# Designing a Minibinder for Salmonella Lysozyme

A glutamate stands on a helix beside a patch of isoleucine, leucine and phenylalanine side chains in *Salmonella enterica* lysozyme, the target of this 64-residue minibinder. Every structure and effect described here comes from a predictive model, and no binding was measured.

Target sequence: MNCSQGESSRKAASNELCLSPPPEMLISREEQGEVSLNSIYSTKPINIQYKHTIGRNMLLKNELTTFRLNGRYTRTQCVKIQPPRKMQPTHRCLELMRAYETLSLHPYDDQTKKTITKYCQGATIGYGHLIMDSNEFKIYKNGITKSTADSLFEHDLYRFIQAVKNNVIVDLTQNEFDALVILAFNTGVRGFTHSTVLSIINGNYTKDLRSAWYAFRYSQGREMKGLVNRRTSEMKVFFDGVYIKI

Starting binder: MDKEIIEIAEFLLKELRKLKVKDKNIKRKIENLEKMLKEFPSEENAIWIFKAAFRYLIKLKEEQ

Backbone model:
């Protein structure tokens, strides 16, 4: 079973999408036609059978990618989609983002990279958290725990999470949402909200989505390997649901 | 096998076009997906197009 039928009984969960249970009517492909899904109960050349039950609780997953990797028939897996306004980044998303950042449990000057004992402009702690004034500095002066650093990072993500929630007008899978939060964090709120990536996802522009995403690999007119790696990691999250640091 | 998702996405877009779509913004977005698939027929792009088209199909069926 690739989809829980019990989910159709949940109140207000109508924005979930789930493909029907594993299709007993997988499409036979080899000699039968232009489109191939595995089908036990359908033959080409005359038809391609999809599950006829398309409901508001169906989840879409990368079933064809899974099929190809396995090299044989595979079950359709349900992937929940939701309005972005109802979503939050996953723990895996946060771990991946933190993996790209340097952690400091003590205040330091972002320009000199030296530990500091009094507030200065550019005072930083945790995963690049900017200390805004001397009152905040006093709170962190003697260091913080990793748990506190993690909480500061999550709080600092708020505006990027809101940028995704406020500007994406289509329902997303969790990994799609996570990837867009990472992109917004890495390119800035304005960079994200004015991006071709956002326009394509919202259905307002016709360009290759990967090319648009990959375009954020330049700094000062030069292609940067670090930016290429980040874009590649984000795209693996978005398209494949794979959370790895490149 | 690599071309199969492109053909599946094309099939889904054909089925979408058979529906009477009253919302002109949705109709335009479906047309954009068709154009995108013709201009950029890679497996990976077709996966996104299929997912986007399927979301529109579900939305339109709920409106019936």
């Amino acid at each position: 079973m690739n989809c829980s039928q019990g989910e159709s009984s949940r109140k207000a969960a109508s924005n979930e999408l789930c493909l029907s249970p594993p299709p007993e009517m997988l499409i036979s492909r080899e000699e039968q036609g232009e489109v191939s899904l595995n089908s036990i109960y359908s033959t080409k050349p005359i038809n391609i059978q999809y599950k006829h039950t398309i409901g508001r609780n169906m989840l879409l997953k990368n079933e064809l990618t899974t099929f190809r990797l396995n090299g044989r028939y595979t079950r359709t897996q349900c992937v929940k989609i939701q309005p972005p306004r109802k979503m939050q980044p996953t723990h895996r998303c946060l771990e991946l983002m933190r993996a790209y950042e340097t952690l400091s449990l003590h205040p330091y000057d972002d320009q000199t990279k030296k530990t500091i004992t009094k507030y200065c402009q550019g005072a930083t702690i945790g995963y690049g958290h900017l200390i805004m004034d001397s009152n905040e500095f006093k709170i962190y002066k003697n260091g913080i725990t990793k748990s506190t650093a993690d909480s500061l990072f999550e709080h600092d993500l708020y505006r990027f999470i809101q940028a995704v929630k406020n500007n994406v007008i289509v329902d997303l899978t969790q990994n799609e949402f996570d990837a867009l939060v990472i992109l917004a964090f890495n390119t800035g709120v304005r960079g994200f909200t004015h991006s071709t990536v956002l326009s394509i996802i919202n259905g307002n522009y016709t360009k290759d989505l990967r090319s648009a995403w990959y375009a954020f690999r330049y700094s000062q007119g030069r292609e940067m390997k670090g930016l290429v790696n980040r874009r590649t990691s984000e795209m693996k999250v978005f398209f494949d649901g794979v959370y790895i640091k490149i | 096998m690599d071309k199969e998702i492109i053909e599946i996405a094309e099939f889904l877009l054909k089925e979408l076009r058979k529906l009477k779509v009253k919302d002109k913004n949705i109709k335009r977005k479906i047309e954009n997906l068709e154009k995108m698939l013709k201009e950029f027929p890679s497996e990976e792009n077709a996966i996104w197009i299929f997912k986007a088209a399927f979301r529109y199909l579900i939305k339109l069926k709920e409106e019936q």

At the outset, the binder's second helix follows the target loop around Gly203 and Thr206, while its third faces target Glu176, Arg210 and the nonpolar patch. Each step mutates the parent sequence, the most favorable binder found up to that point. Mutated positions always belong to the binder.

## Step 1

Glutamate 44 to serine is paired with asparagine 45 to aspartate, both in the third helix. Glu44 forms a salt bridge with target Arg210, and Asn45 grazes target Asp208, Leu209 and Arg210. With these mutations, the binder may well bind far less avidly, and the model cannot place it reliably. Serine is probably too short to reach Arg210, and aspartate may repel Asp208; either could be responsible.

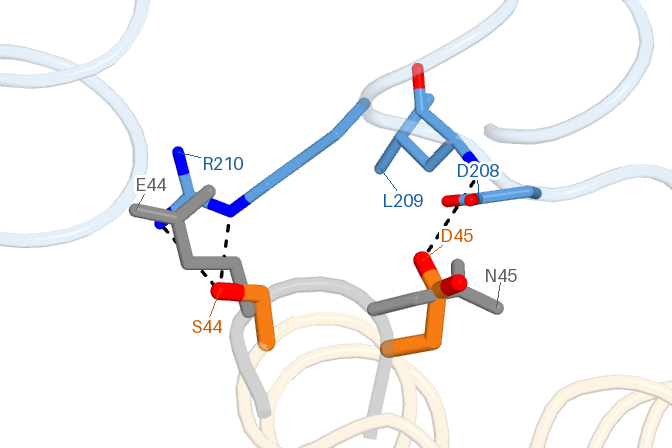
Glutamate 44 to serine and asparagine 45 to aspartate near target Asp208, Leu209 and Arg210, with old side chains gray, new ones orange and target residues blue. Only one of the repeated predictions is pictured each time, with dashes for its possible hydrogen bonds; the discussion ignores those that don't recur across predictions.

## Step 2

Asparagine 45 to aspartate now accompanies isoleucine 58 to leucine, at a third-helix position without lasting target contact. Were the binder to take on both, the predicted result would be a large loss of binding. Again no dependable complex emerges. Suspicion falls on the shared aspartate, though it is never tested alone.

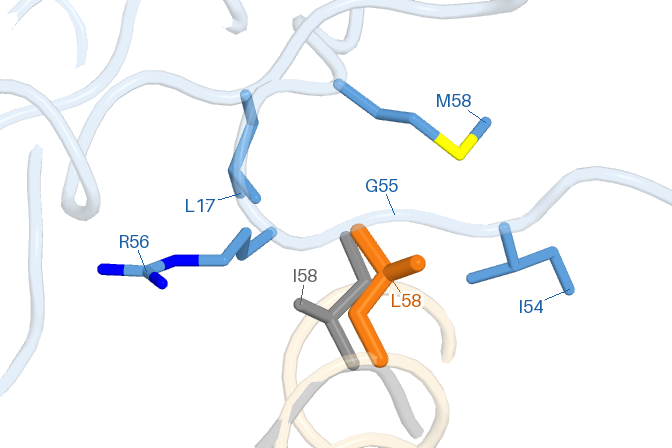
Isoleucine 58 to leucine, overlaid on the parent's pose, near target Leu17, Ile54 and Met58.

## Step 3

The mutation is phenylalanine 50 to lysine, at a third-helix position that does not consistently touch the target. Predicted binding is enhanced, and this variant becomes the parent sequence. Lysine makes no regular contact either, but the binder moves: its Arg28 gains a hydrogen bond to target Asn204, and its Phe11 leaves target Tyr50. The benefit appears indirect.

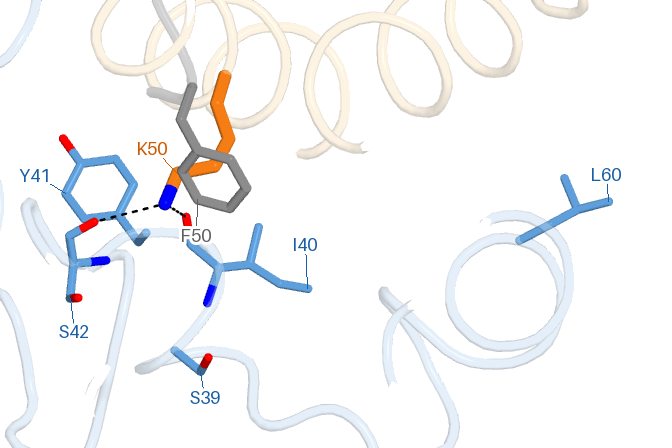
Phenylalanine 50 to lysine near target Ile40, Tyr41 and Leu60.

## Step 4

Phenylalanine 11 to valine joins methionine 36 to tryptophan. Phe11, in the first helix, now lacks a stable contact, while Met36, in the second, rests against target Ile200 and Thr206. Introduced into this binder, the pair is a major predicted setback, leaving its placement uncertain. A rigid indole may not fit where flexible methionine does, or valine may weaken the binder's fold.

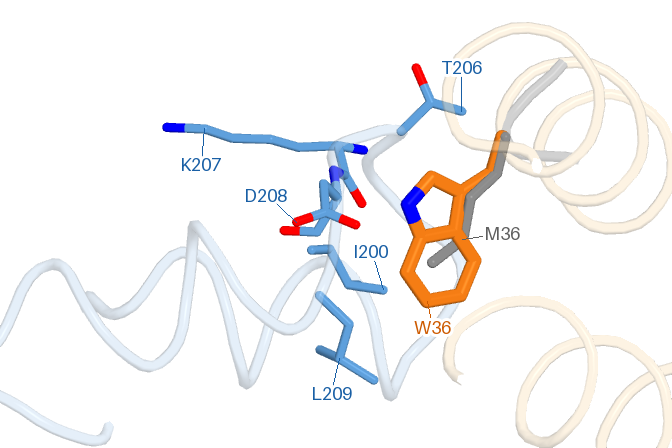
Methionine 36 to tryptophan, overlaid on the parent's pose, near target Ile200 and Thr206.

## Step 5

Glutamate 44 to glycine alters a residue that pairs with target Arg210 and now also leans on target Phe239. With this mutation, the binder may well bind much less avidly. Glycine only brushes those residues, although binder Asn45 settles against target Asp208 as the pose changes. Position 44 probably needs a side chain that reaches this surface, and glycine also tends to destabilize helices.

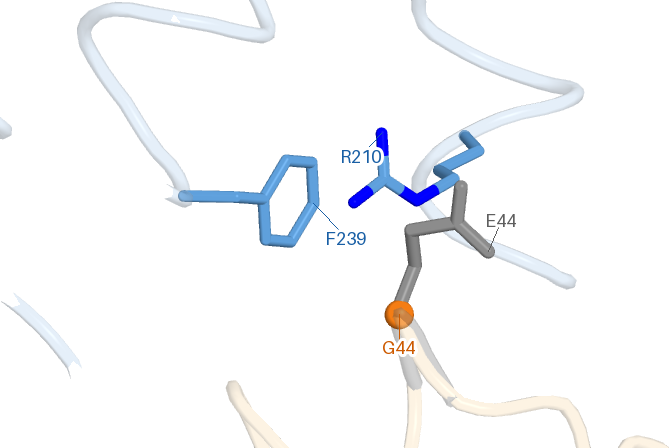
Glutamate 44 to glycine, with the parent overlaid on the new pose, beside target Arg210 and Phe239.

## Step 6

Lysine 51 to glutamate reverses the charge of a third-helix residue that forms a salt bridge with target Glu176. Were the binder to adopt it, the expected result would be a severe loss of binding. The model finds no convincing arrangement, plausibly because two carboxylates now face each other.

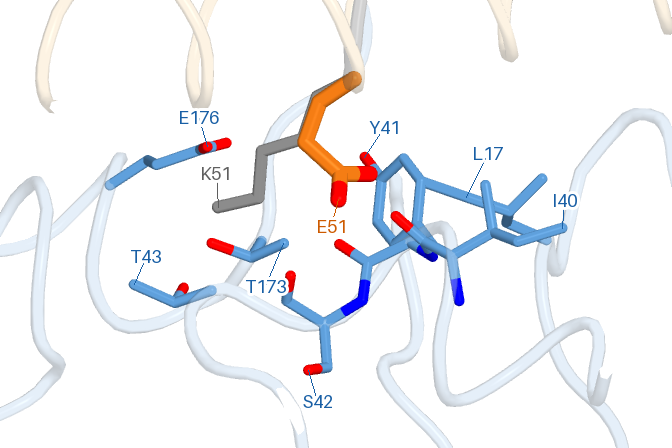
Lysine 51 to glutamate, overlaid on the parent's pose, near target Thr173 and Glu176.

## Step 7

Glutamate 44 to lysine comes with phenylalanine 54 to glycine. Glu44 contacts target Arg210 and Phe239, and Phe54, farther along the helix, lies against target Leu17. In this double mutant, predicted binding is diminished. Lys44 keeps the Phe239 contact and pairs with target Asp240 instead, while Gly54 scarcely reaches target Leu17 and Leu19. Binder Lys50 and Lys51 move against those leucines, perhaps poor substitutes for an aromatic ring, but the two mutations' effects cannot be separated.

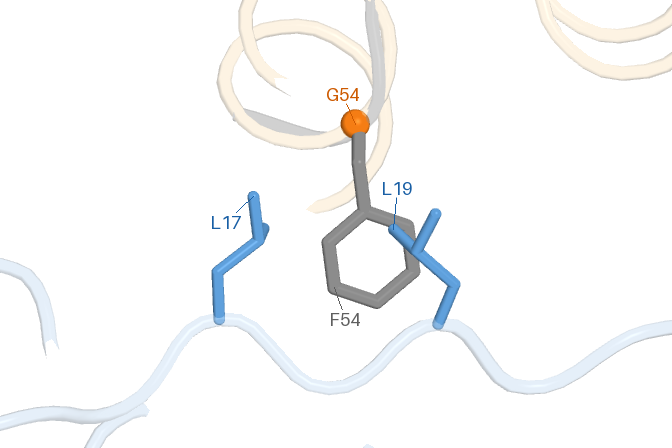
Phenylalanine 54 to glycine, with the parent overlaid on the new pose, beside target Leu17 and Leu19.

## Step 8

Lysine 29 to arginine is combined with asparagine 45 to serine. Lys29, in the second helix, hydrogen-bonds to the backbone of target Asn202 and touches Gly203. Asn45 now hydrogen-bonds to target Asp208 and the Leu209 backbone. Together, the mutations are a large setback for predicted binding.

Arg29 preserves lysine's contacts, whereas Ser45 bonds to Asp208 through its backbone and loses Leu209. Binder Arg55 gains a salt bridge to target Glu63, but binder Met36 and Glu44 leave target Ile200 and Phe239, respectively. The shorter serine is the likelier cause.

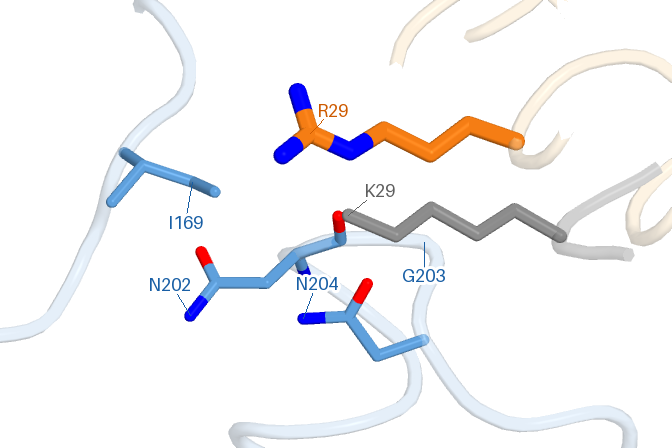
Lysine 29 to arginine beside target Asn202, Gly203 and Asn204.

## Step 9

Glutamate 7 to arginine, at a first-helix position with no regular partner, accompanies lysine 29 to leucine, at the contact with target Asn202 and Gly203. With both, the binder may well bind far less avidly. Arg7 skims target Leu69 and Asn70, and Leu29 turns to target Val170. Other contacts form, but binder Asn32 loses its bond to the target's Gly203 backbone, and Met36 leaves target Ile200 and Thr206. Leucine's side chain cannot donate a hydrogen bond, which may let the second helix slip.

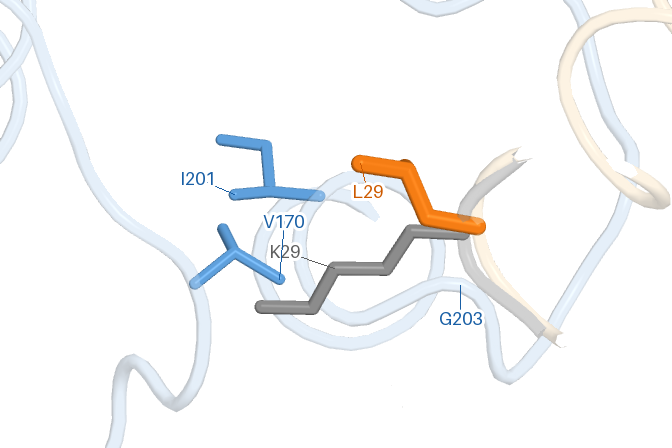
Lysine 29 to leucine, with the parent overlaid on the new pose, near target Val170, Ile201 and Gly203.

## Step 10

Lysine 51 to aspartate puts a short acidic residue at the salt bridge with target Glu176. Were the binder to carry it, the computed result would be a large loss of binding. Asp51 hydrogen-bonds to target Thr76 instead, and the displaced binder loses contacts with target Asn202 and Phe239. Both acids thus fare badly here, consistent with repulsion by Glu176.

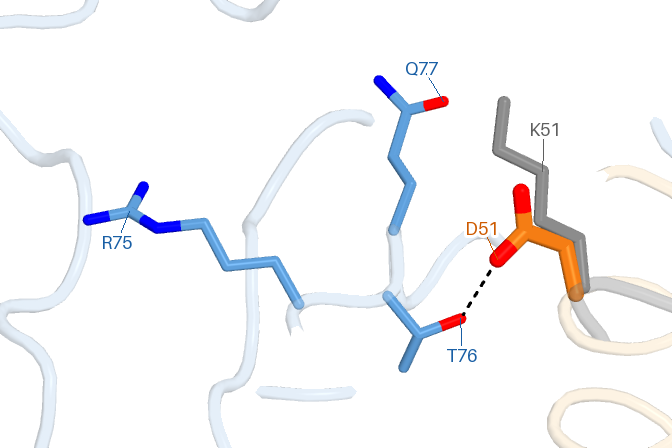
Lysine 51 to aspartate, with the parent overlaid on the new pose, near target Arg75, Thr76 and Gln77.

## Step 11

Serine 42 to proline is paired with phenylalanine 54 to methionine. Ser42, in the loop before the third helix, lightly touches target Asp208, and Phe54 meets target Leu17. The mutant's predicted binding is sharply diminished. Met54 still reaches Leu17, but Pro42 has no lasting partner, and binder Glu44 leaves target Phe239 as a few contacts form elsewhere. Proline may distort the loop, or methionine may cover less surface than the ring.

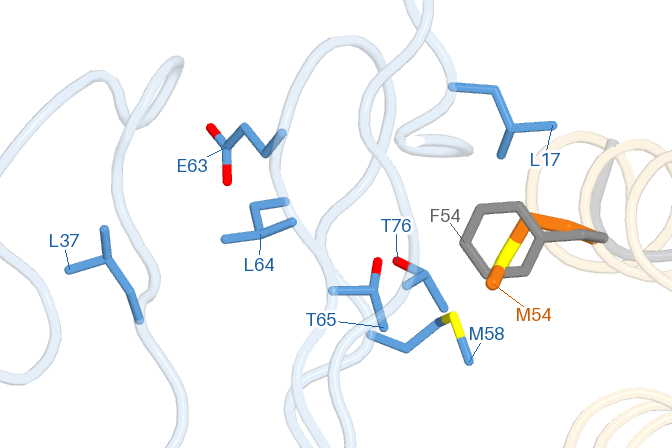
Phenylalanine 54 to methionine near target Leu17, Leu37 and Met58.

## Step 12

Phenylalanine 11 to isoleucine accompanies tryptophan 48 to leucine. Phe11 has no consistent partner, whereas Trp48, in the third helix, nestles among target Glu176, Ile201, Leu209 and Phe238. Introduced together, they are a severe setback for predicted binding, and no trustworthy pose remains. Leucine probably underfills the indole's place, although the loss of Phe11 could also matter, as in step 4.

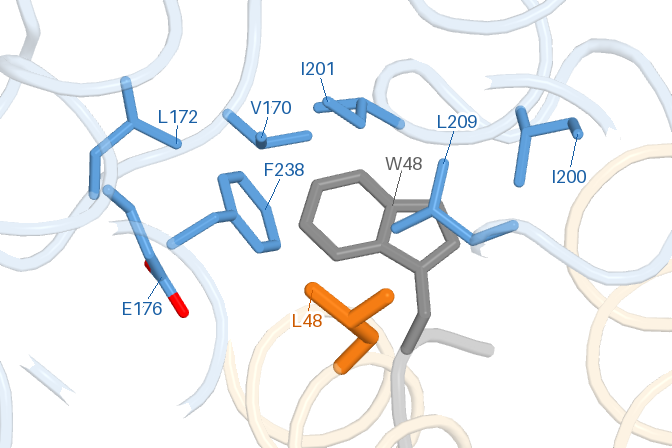
Tryptophan 48 to leucine among target Glu176, Ile201, Leu209 and Phe238.

## Step 13

Isoleucine 8 to valine trims a first-helix residue that has no persistent contact in this parent. With valine, the binder may well bind much as before, and the parent is retained. Val8 touches target Phe67, and binder Glu7 hydrogen-bonds to target Asn70. These peripheral contacts seem to add little.

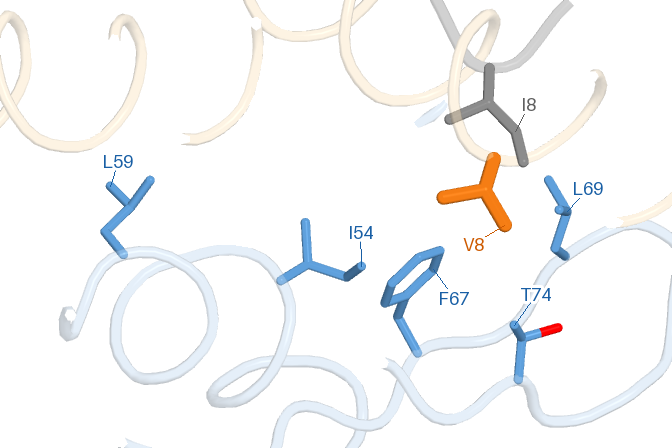
Isoleucine 8 to valine near target Phe67 and Leu69.

## Step 14

Asparagine 45 to histidine joins glutamate 62 to serine. Asn45 bonds to target Asp208 and Leu209, while Glu62, near the binder's end, has no steady partner. Were the binder to take on both, a large loss of binding would be expected. The model cannot settle on a complex. The histidine ring may be unable to reproduce the amide's hydrogen bonds, though serine's part is unknown.

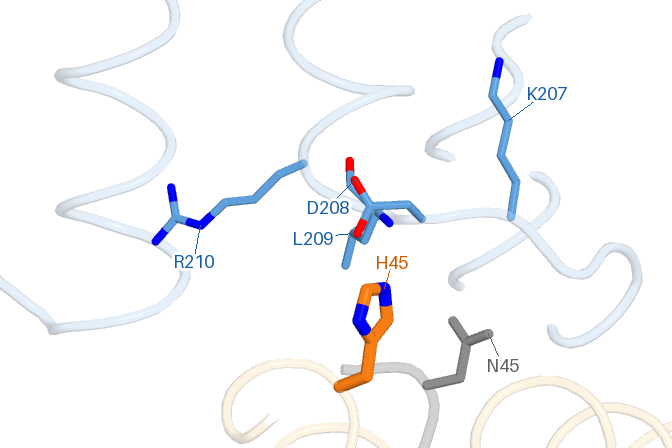
Asparagine 45 to histidine beside target Asp208 and Leu209.

## Step 15

Glutamate 15 to arginine reverses a first-helix charge that makes no sustained target contact. Predicted binding is diminished. Arg15 finds no partner either, yet binder Arg28 loses its bond to target Asn204, and the contacts around target Thr206 are rearranged. The local contacts do not explain this shift.

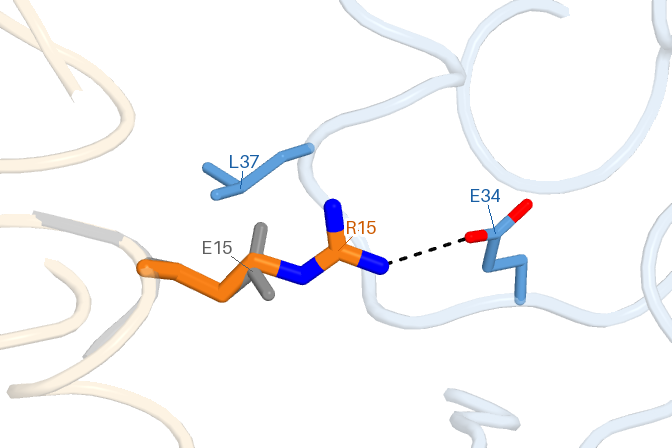
Glutamate 15 to arginine, with the parent overlaid on the new pose, near target Glu34 and Leu37.

## Step 16

Lysine 29 to arginine returns, now with lysine 51 to arginine. These lysines engage the target's Asn202 backbone and Glu176, respectively. Introduced into this binder, the pair is a predicted improvement and gives the new parent sequence.

Both arginines keep the lysines' contacts, and binder Phe40 replaces Asn32 against target Thr206. Guanidinium retains the positive charge while offering more hydrogen-bonding directions, which may help at either position. The result also strengthens the case against Ser45 in step 8.

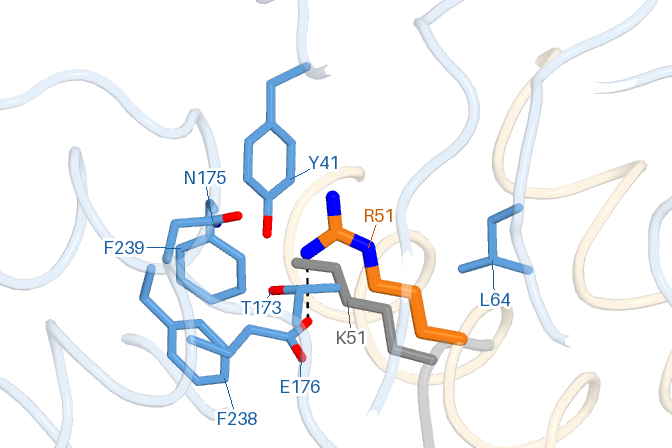
Lysine 51 to arginine near target Glu176, Phe238 and Phe239.

## Step 17

Lysine 14 to arginine is combined with phenylalanine 40 to tyrosine. Lys14, in the first helix, lacks a regular partner, and the loop residue Phe40 covers target Thr206, Lys207 and Asp208. With these mutations, the binder may well bind just as before, so neither is kept. Arg14 remains unengaged and Tyr40 covers the same residues, suggesting that its hydroxyl adds little.

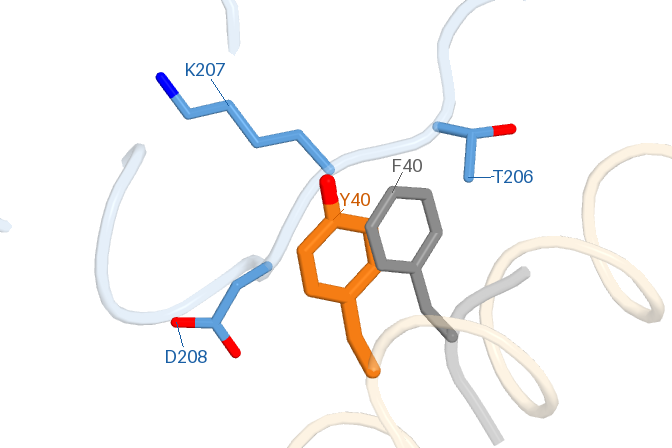
Phenylalanine 40 to tyrosine against target Thr206, Lys207 and Asp208.

## Step 18

Glutamate 44 to phenylalanine accompanies leucine 57 to methionine, both in the third helix. Glu44 contacts target Arg210 and Phe239, while Leu57 has no stable contact. Were the binder to take on both, the predicted result would be an improvement in binding, and they are carried forward.

Phe44 lies against target Arg210, Met235 and Phe239, while Met57 remains unengaged. Binder Arg29 switches from target Asn202 to Asn204, and Ser42 takes over Asn45's hydrogen bond to target Asp208. Nonpolar burial plausibly outweighs the lost salt bridge, though Met57 may contribute indirectly.

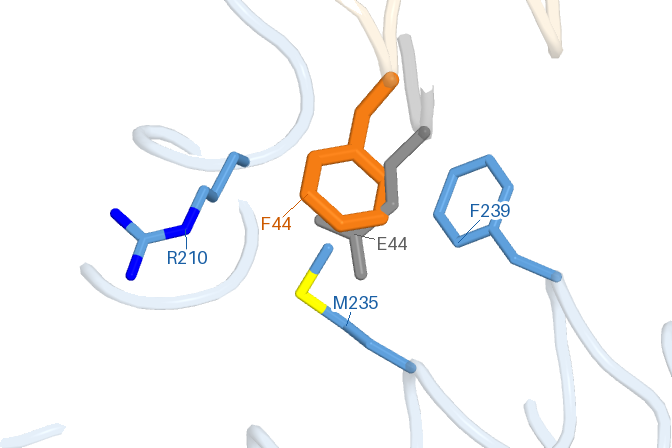
Glutamate 44 to phenylalanine against target Arg210, Met235 and Phe239.

## What the predictions favor

The best design overall carries Arg29, Phe44, Lys50, Arg51 and Met57. Its interface is modelled with confidence, and its predicted binding is far better than the starting binder's.

Final binder: MDKEIIEIAEFLLKELRKLKVKDKNIKRRIENLEKMLKEFPSEFNAIWIKRAAFRYMIKLKEEQ

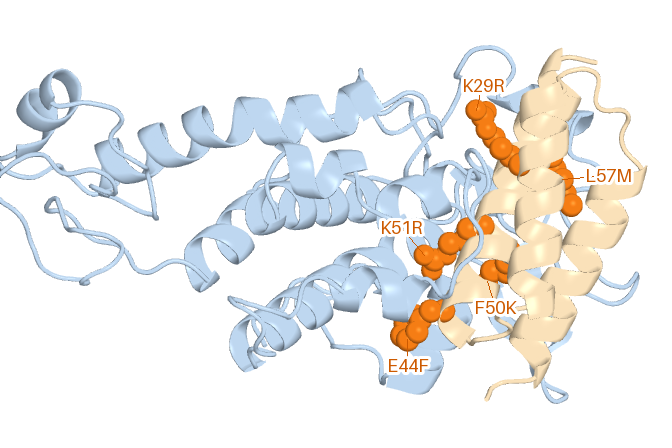
The final complex, with the target pale blue, the binder pale orange and side chains that differ from the start as orange spheres.

The predictions favor positive charge facing target Glu176, supplied by binder Arg51 and Arg55. They also favor large nonpolar side chains nearby: Trp48 against target Ile201, Leu209 and Phe238, and Phe44 against target Met235, Phe239 and Arg210, where a salt bridge appears dispensable.

Along the target loop from Gly203 to Asp208, the models favor hydrogen-bond donors at binder positions 28, 29 and 32, flexible methionine at 36 and an aromatic ring at 40. Binder Asn45 suits the backbone of target Lys207 and Leu209, and every variant replacing it fares badly. Away from the direct contacts, lysine is preferred to phenylalanine at binder position 50.

The clearest things to avoid are an acid at binder position 51, glycine at 44 and, less strongly, arginine at 15. Paired mutations also caution against shrinking Trp48, enlarging Met36, placing leucine at 29 or proline at 42, and replacing Phe11 or Phe54.